# A nanobody against a small helical protein: a walk through the interface

The target is a protein from Bacteroidota, annotated as zn-ribbon-containing and possibly RNA-binding. The stretch used here may be only one domain of it.

Target sequence: MKKEHTARRADTYTLKEAISELLNAYKLRGKFNETYLVASWSRIMGTAIANRTGRIYISNRKLFVQITSAPLKNELAMSKSKIIEILNREAREDVLDDVIFI

The binder is a nanobody, a single antibody domain that makes contact mainly through three loops, CDR1, CDR2 and CDR3. Its residues are numbered sequentially along the chain shown, not by an antibody scheme.

Starting nanobody: EVQLQESGGGLVQAGGSLRLSCAASGRTSSIDIDGWFRQAPGKEREFVAEINGEINFTYYADSVKGRFTISRDNAKNTVYLQMNSLKPEDTAVYYCAAEDRSTGEYDYWGQGTQVTVSS

A model of the two together, with the target as the first chain:
Amino acid sequence: MKKEHTARRADTYTLKEAISELLNAYKLRGKFNETYLVASWSRIMGTAIANRTGRIYISNRKLFVQITSAPLKNELAMSKSKIIEILNREAREDVLDDVIFI
Amino acid sequence: EVQLQESGGGLVQAGGSLRLSCAASGRTSSIDIDGWFRQAPGKEREFVAEINGEINFTYYADSVKGRFTISRDNAKNTVYLQMNSLKPEDTAVYYCAAEDRSTGEYDYWGQGTQVTVSS
Repeated sequence: MKKEHTARRADTYTLKEAISELLNAYKLRGKFNETYLVASWSRIMGTAIANRTGRIYISNRKLFVQITSAPLKNELAMSKSKIIEILNREAREDVLDDVIFI
Repeated sequence: EVQLQESGGGLVQAGGSLRLSCAASGRTSSIDIDGWFRQAPGKEREFVAEINGEINFTYYADSVKGRFTISRDNAKNTVYLQMNSLKPEDTAVYYCAAEDRSTGEYDYWGQGTQVTVSS
């Protein structure tokens, strides 16, 4: 025995929106955004920086980024506040309080 | 759709200066990283300088740091490379390029302008 609808409605409340609600319901949104930011570093910061980047990870709302060039590390530190702003904007959520270059 | 055109190259004596220009058209908001590269005869193309307008960041190859300055005039949609204290080893074809942050690649290139530094 089946229940059938005489008409199906195509709802523009999409798979994307349903996935977002599921992530929120299981409290996974923050972890998803962190993984996205780590994967997006090269795209956001550009090739010259990405080529001199080692390990990247997030801990306690801080993004830790290994930079293999000490002069580059010092120069990036001067742009820290703008980098935090851009990364949070990319995540569409206030994920980061700080960026630490190691 | 993005088109880049270099100008300002030429012959200059060692110790002299040149200013290269790169006029851009068709730039979108995600194309906000600009760079200069150079290629000397028989050598691989090498990075010279980069400007990332979104994070207000400039970066230089060690061989040109302190002598070259990259800048951008957004009103004119033009990127500059001020080259001071030029040396014969700076002789090369100079290319401007643009990186789309959405791709993370330098996808757009100019035709190049020759810089020749005589001793």

All the structures and binding effects described below were calculated by computer; none was measured in the laboratory.

The site on the target is built mostly from helices. One part runs from R43 to R52, with G46 in a loop; the other runs from P71 to E90. Nonpolar residues (I44, M45, A48, I49, L72, L76, I83, I86) are interspersed with basic ones (R43, R52, K82) and acidic ones (E75, E90). In the starting nanobody, CDR2 covered much of this surface: I55 lay against M45, K82 and I86, F57 against I49, L72, E75 and L76, and Y59 against A48, R52 and L72. In CDR3, E99 hydrogen-bonded to T47.

Each mutant below is compared with the parent sequence, meaning the best design up to that point.

## The CDR2 strip: positions 55, 57 and 59

The first mutant carried F57R, in CDR2. Predicted binding was reduced, and the parent sequence stayed as it was. F57 had rested on I49, L72, E75 and L76 of the target; the model gave no reliable placement for R57. A likely reason is that a charged side chain suits this largely nonpolar patch poorly, even with the acidic E75 close by.

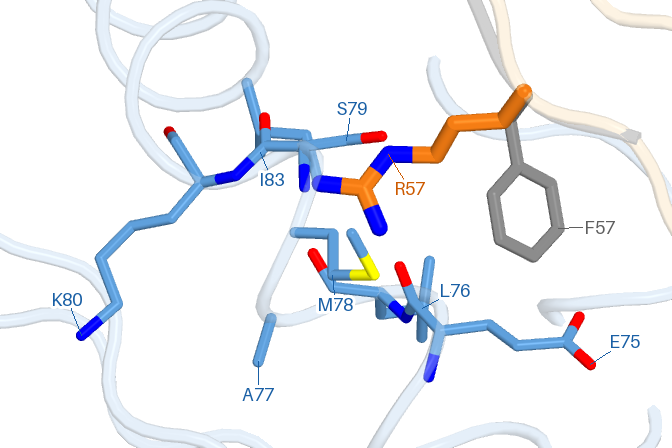
F57R, laid onto the earlier design's pose, near target residues E75, L76 and S79; old side chain gray, new one orange, target blue. Only one of the repeated predictions is pictured each time, with dashes for its possible hydrogen bonds; only those that persist from model to model count as bonds in the text.

The next mutant carried Y59K, two positions along CDR2. Predicted affinity decreased, so the parent was kept. Y59 had lain against A48, R52 and L72 and hydrogen-bonded to R52, whereas the contacts of K59 could not be modelled with confidence. Lysine probably fits badly because it brings a positive charge towards R52, which is also positive.

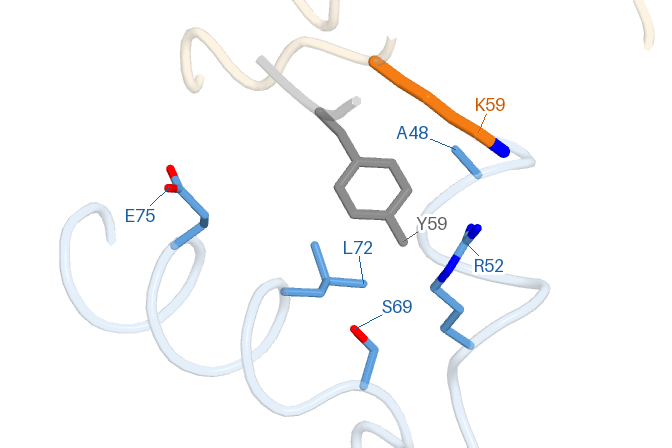
Y59K near target residues A48, R52, L72 and E75.

A triple mutant combined I33F in CDR1 with I55L and F57L in CDR2. Predicted binding was reduced, and the mutations were dropped. In the parent, I33 lightly touched M45 and G46, I55 covered M45, K82 and I86, and F57 filled its place by I49 and L72. None of the replacements had a dependable pose. All three are nonpolar swaps, so polarity offers no explanation, and the blame cannot be divided among them.

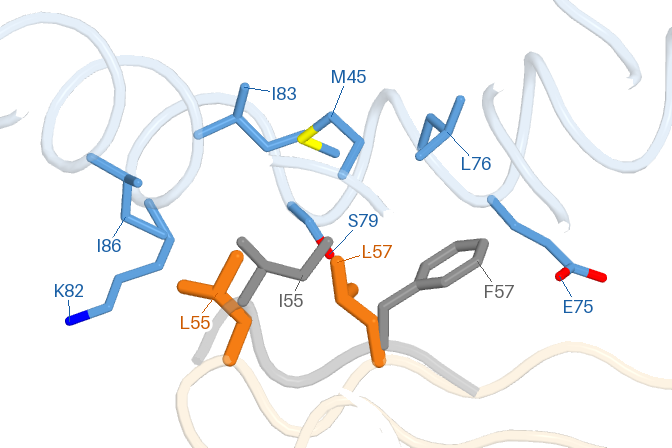
I55L and F57L, laid onto the earlier design's pose, near target residues M45, E75, L76, K82 and I86.

Y59L came next, as a single mutation. Predicted binding was unchanged, and the parent was retained. L59 made only light contact with A48, R52 and L72, and the hydrogen bond to R52 was gone. Elsewhere, the side chain of N52 gained a hydrogen bond to the backbone of I44, which may have offset part of the loss. Leucine is also uncharged, so it avoids the repulsion that lysine would meet at R52.

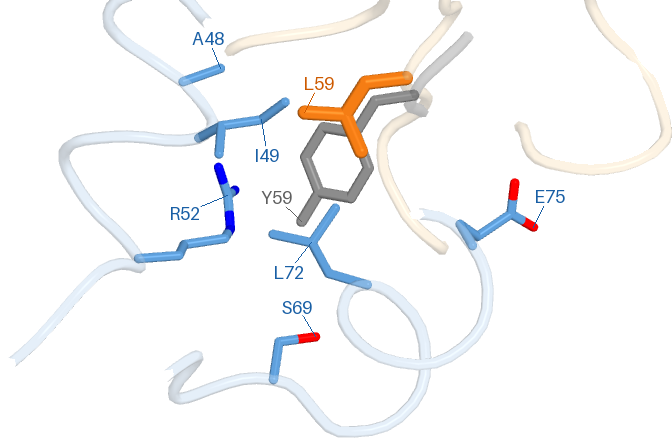
Y59L near target residues A48, I49, R52, L72 and E75.

## CDR3 beside T47, and the R52 corner

This mutant carried G104D, in CDR3. Predicted affinity was essentially the same, and the parent stayed in place. The backbone of residue 104 kept its hydrogen bond to T47, while the new aspartate side chain reached S42, touching it and hydrogen-bonding to it. N52 also gained its bond to the backbone of I44. The extra polar contacts brought no predicted gain, a reminder that counting bonds is not the same as predicting affinity.

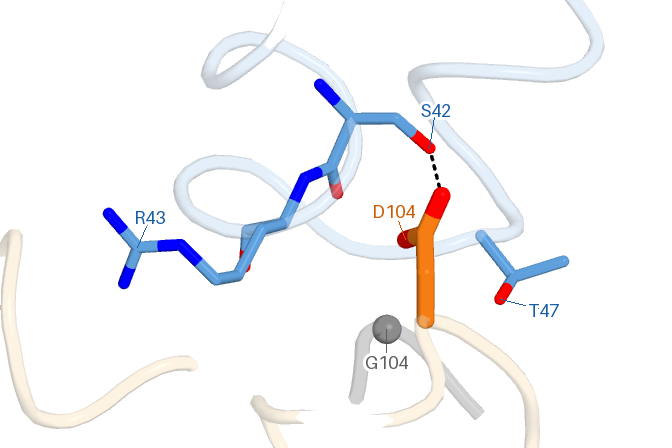
G104D near target residues S42, R43 and T47.

Y59R was the next mutation. Predicted binding was reduced, and the parent was kept. The tyrosine's contacts with A48, R52 and L72 gave way to an arginine with no trustworthy position. As with lysine, like charges at R59 and R52 are a plausible cause.

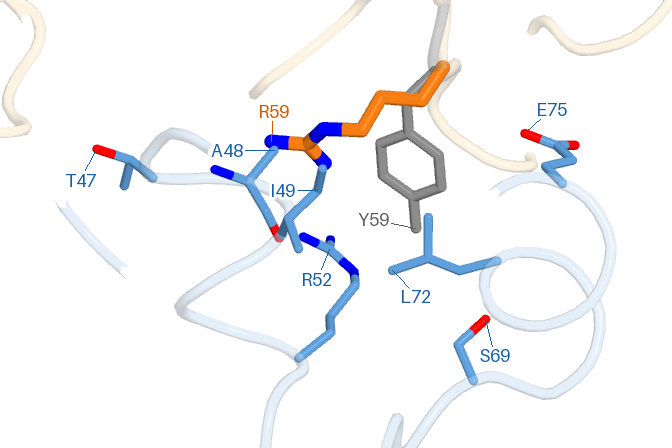
Y59R, laid onto the earlier design's pose, near target residues A48, R52, L72 and E75.

Another triple mutant joined I55A in CDR2 to R101V and G104L in CDR3. Predicted affinity decreased, and none of the three was carried forward. I55 had covered M45, K82 and I86, R101 had grazed R43 and I44, and the backbone of G104 had bonded to T47. The model placed none of the new residues reliably. Alanine offers much less nonpolar surface than isoleucine, which may have contributed, but the mutations were not separated.

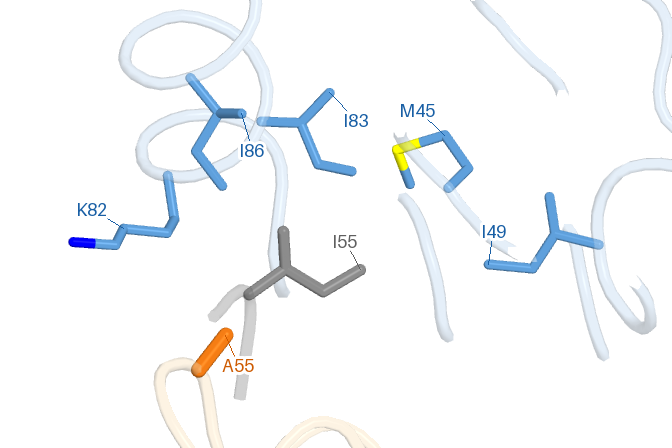
I55A, laid onto the earlier design's pose, near target residues M45, K82, I83 and I86.

The following mutant carried Y106I, near the end of CDR3. Predicted binding was improved, and Y106I joined the parent sequence. Y106 had made no steady contact with the target; I106 just brushed T47. N52 again bonded to the backbone of I44, but that same gain had accompanied two mutants with unchanged predictions, so it is weak evidence here. The contacts do not really account for the improvement.

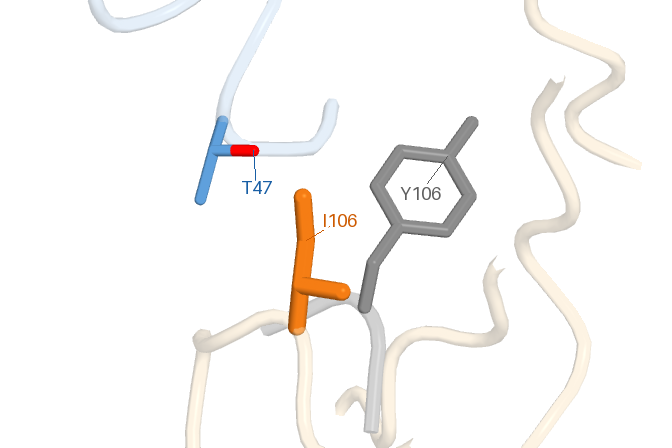
Y106I near target residue T47.

## The centre of the binding face: positions 33, 50, 52 and 59

A quadruple mutant brought together I33L in CDR1 with E50L, N52I and Y59Q in CDR2. Predicted binding was sharply reduced, and the parent was kept. Before the change, I33 and E50 lightly touched the stretch around M45 and G46, N52 bonded to the backbone of I44, and Y59 held its place by R52. All four replacements lacked a confident pose. Isoleucine cannot replace the side-chain hydrogen bond of N52, one possible factor among four.

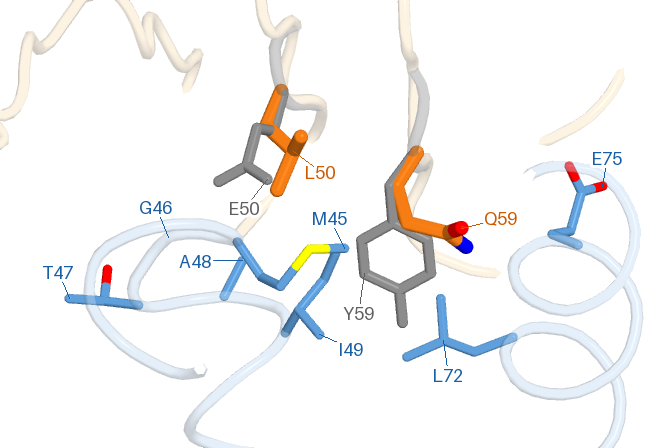
Y59Q and E50L, laid onto the earlier design's pose, near target residues M45, G46, A48, I49 and L72.

E50N was then made alone. Predicted affinity fell sharply, so E50 remained. In the parent, E50 made light contact with the target's M45, G46, T47, A48 and I49; no reliable contacts could be assigned to N50. The light contacts of E50 do not explain so large a drop.

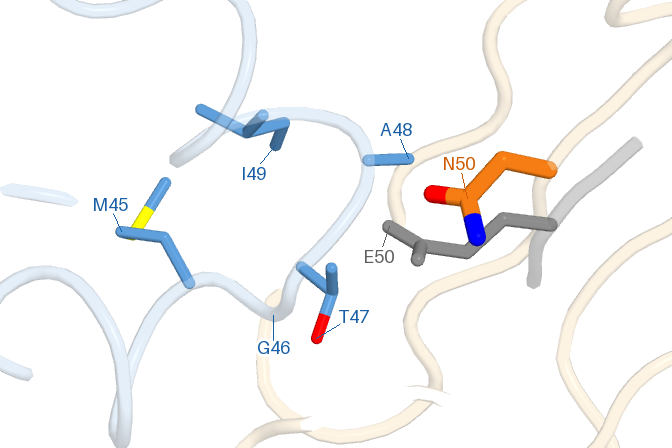
E50N near target residues M45, G46, T47, A48 and I49.

Y59K was tested in the parent that now contained I106. Predicted binding was greatly reduced, and Y59 was retained. The tyrosine's packing on A48, R52 and L72 and its bond to R52 were replaced by a lysine that the model could not place securely. Repulsion from R52 remains the simplest inference.

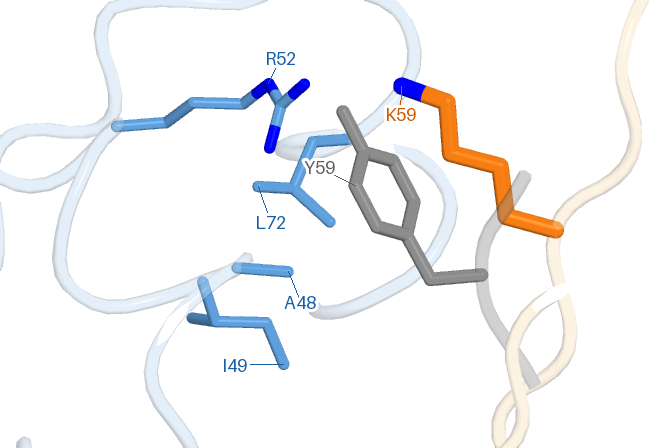
Y59K near target residues A48, I49, R52 and L72.

Four mutations were combined in the next mutant: I55L and Y59F in CDR2, and G104D and I106P in CDR3. Predicted affinity dropped steeply, and the parent was unchanged. I55 had lain on M45 and I86 and Y59 on the R52 corner, while G104 and I106 only grazed the area around T47. None of the new side chains was placed with confidence. Phenylalanine lacks the hydroxyl group of tyrosine and so cannot make its hydrogen bond to R52, but how much that mattered is hidden by the other three changes.

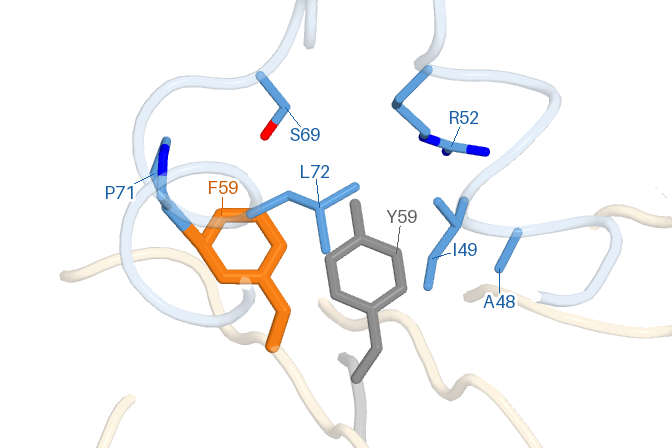
Y59F near target residues A48, R52, P71 and L72.

## CDR1 and the R43–G46 stretch

This mutant carried D32N and I33V in CDR1, N56D in CDR2 and S102Y in CDR3. Predicted binding was improved, and all four entered the parent sequence. D32 had made no steady contact, whereas the side chain of N32 hydrogen-bonded to the backbone of R43 and I44. V33 still touched M45 and G46 lightly, D56 now brushed S79 and K82, and Y102 grazed R43 as S102 had. R101 gained a salt bridge with E90 and a backbone hydrogen bond to R43, despite lying near that residue's like charge; E54 lost its salt bridge with R89. The new polar contacts may have helped, but no single mutation can claim the credit.

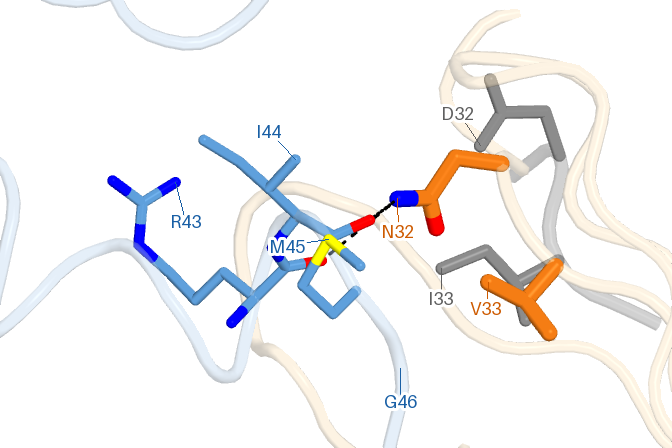
I33V and D32N near target residues R43, I44, M45 and G46.

V33F was next, a single mutation in CDR1. Predicted affinity was much decreased, and V33 stayed. The valine had touched M45 and G46 only lightly; the phenylalanine had no dependable pose. Its much larger side chain may be too bulky for this position.

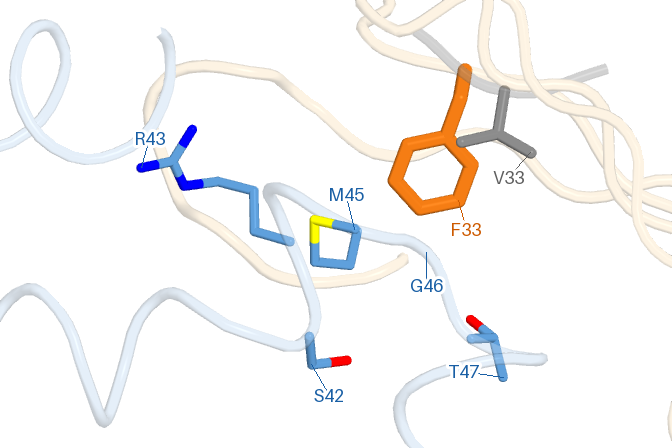
V33F near target residues R43, M45, G46 and T47.

E50N was then tried in the updated parent. Predicted binding was improved, and N50 was carried forward. E50 had touched M45, A48 and I49 lightly, while N50 touched only A48. Y59 packed on A48 once more, but E54 lost its packing on I86. The same mutation had fared very badly before the CDR1 group was added, so its effect appears to depend on the surrounding sequence. These contacts do not show why.

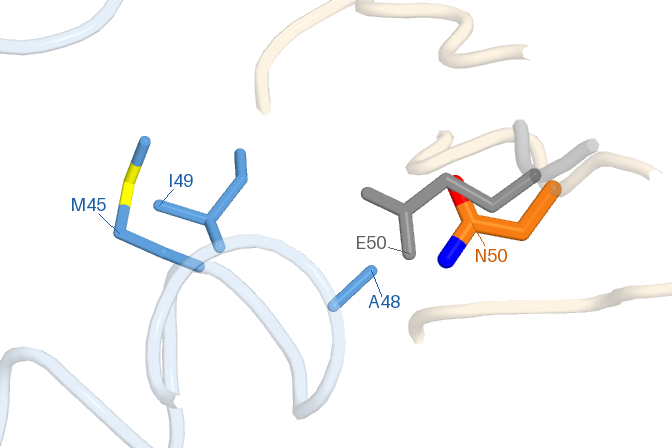
E50N near target residues M45, A48 and I49.

## Contacts across the three loops

The next mutant combined E54M and F57Y in CDR2 with R101S in CDR3. Predicted binding was sharply reduced, and the parent was kept. E54 had grazed I44, K82 and I86, F57 had lain against I49, L72, E75 and L76, and R101 had formed its salt bridge with E90. The new residues could not be positioned reliably. Serine has no charge with which to keep that salt bridge, a possible contributor, though the three mutations cannot be told apart.

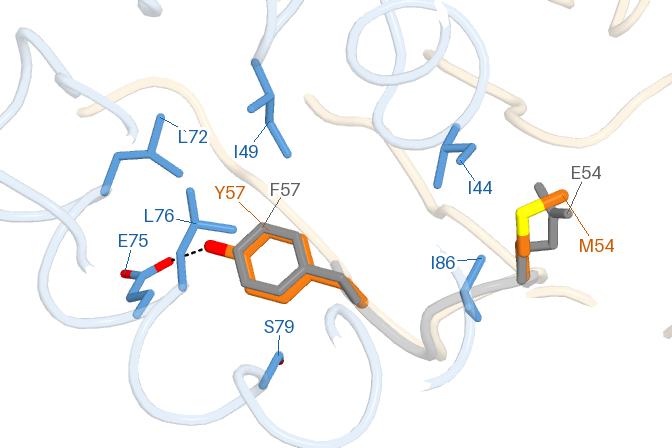
F57Y and E54M near target residues I49, L72, E75, L76 and I86.

Another mutant carried Y59K in CDR2 with G104D and E105S in CDR3. Predicted affinity fell sharply, and the parent was retained. Y59 had kept its contacts with A48, R52 and L72, while G104 and E105 only brushed the target near T47. No confident contacts emerged for the replacements. Lysine beside R52 is again a reasonable suspect, given its results as a single mutation, but the other two changes may have added to the loss.

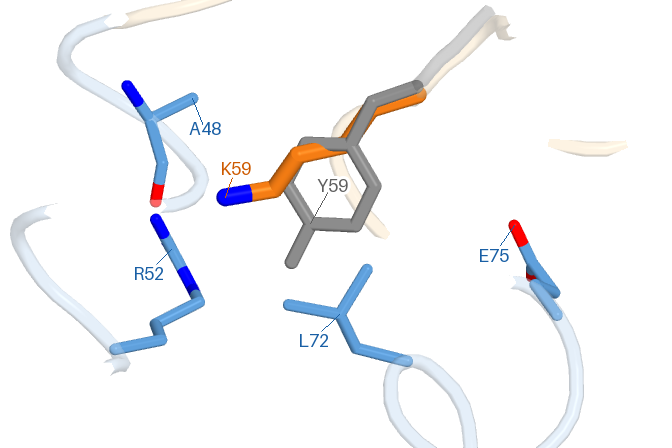
Y59K, laid onto the earlier design's pose, near target residues A48, R52, L72 and E75.

The following mutant joined D34T in CDR1 to D56E in CDR2 and Y102N in CDR3. Predicted binding was improved, and all three became part of the parent sequence. E56 packed on K82 and formed a salt bridge with it, where D56 had merely touched it; glutamate's longer side chain may have made that reach easier. Residue 34 touched nothing on the target before or after, and residue 102 still grazed R43. E54 regained its packing on I86, while R101 lost its backbone bond to R43. E56 offers the clearest new contact, but its share of the gain was not isolated.

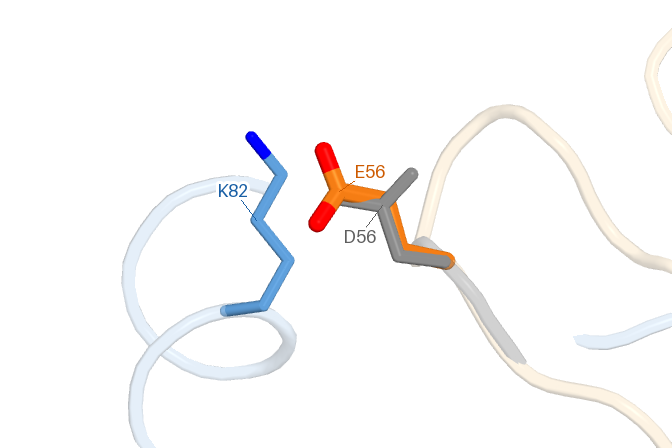
D56E near target residue K82.

A further triple mutant carried V33T in CDR1 with R101H and G104S in CDR3. Predicted affinity was greatly decreased, and the mutations were left out. R101 had packed on I44 and paired with E90; H101 instead hydrogen-bonded to R43, losing both contacts. T33 touched G46 as lightly as V33 had, S104 lightly touched S42, R43 and T47, and N32 lost its hydrogen bond to the backbone of I44. Losing the charge pair with E90 may have cost binding, though R101H was not tested alone.

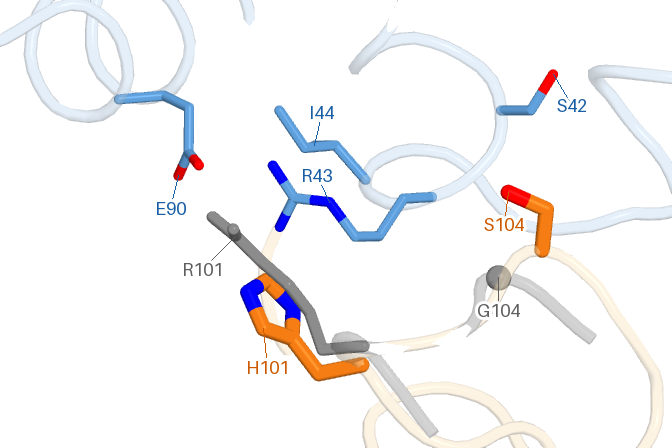
R101H and G104S near target residues S42, R43, I44 and E90.

## The best design, and what this target wants

The best design was the mutant that added D34T, D56E and Y102N. Relative to the starting nanobody it carries D32N, I33V, D34T, E50N, N56E, S102N and Y106I, and its predicted binding is far better.

Final nanobody: EVQLQESGGGLVQAGGSLRLSCAASGRTSSINVTGWFRQAPGKEREFVANINGEIEFTYYADSVKGRFTISRDNAKNTVYLQMNSLKPEDTAVYYCAAEDRNTGEIDYWGQGTQVTVSS

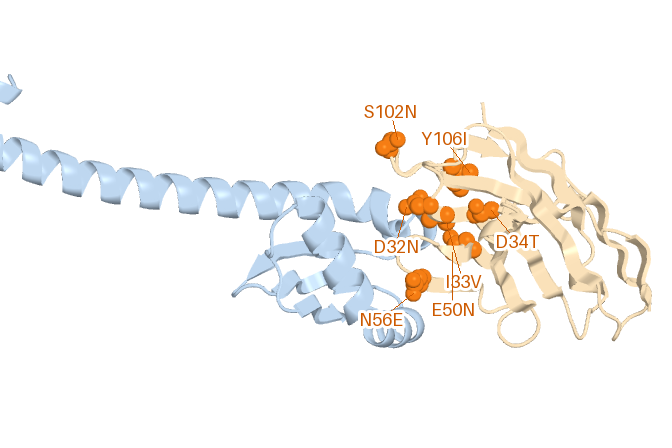
The whole final complex, target pale blue and binder pale orange, with the side chains that differ from the start as orange spheres.

The predictions favor a binder with a nonpolar CDR2 strip framed by well-placed polar and charged groups. At position 57, phenylalanine covers I49, L72, E75 and L76; arginine was unfavorable alone, while leucine and tyrosine failed only in company, so they remain uncertain. At position 55, isoleucine covers M45 and I86, but its replacements were never tested singly.

Position 59 sits by R52, and the clearest advice is to avoid a positive charge there: lysine and arginine both lowered predicted binding as single mutations. Tyrosine is the residue to keep, although leucine matched it in the starting design.

In CDR1, the predictions favor a modest nonpolar side chain at position 33 and disfavor phenylalanine. Asparagine at 32 can bond to the backbone of R43 and I44, and N52 to that of I44 and M45. At position 50, asparagine is favored only in the later sequence, so a mutation that fails in one parent may deserve another look in a different one.

Charges work best here opposite their partners: E56 with K82, R101 with E90, and K65 with E75. The support for the first two comes from grouped mutations, and K65 was never varied. In CDR3, E99 holds T47 in the final model and was also never varied. Isoleucine is favored over tyrosine at 106, for reasons the contacts leave open. Aspartate at 104 was neutral alone, so the losses in groups containing 104 mutations do not show that glycine is essential.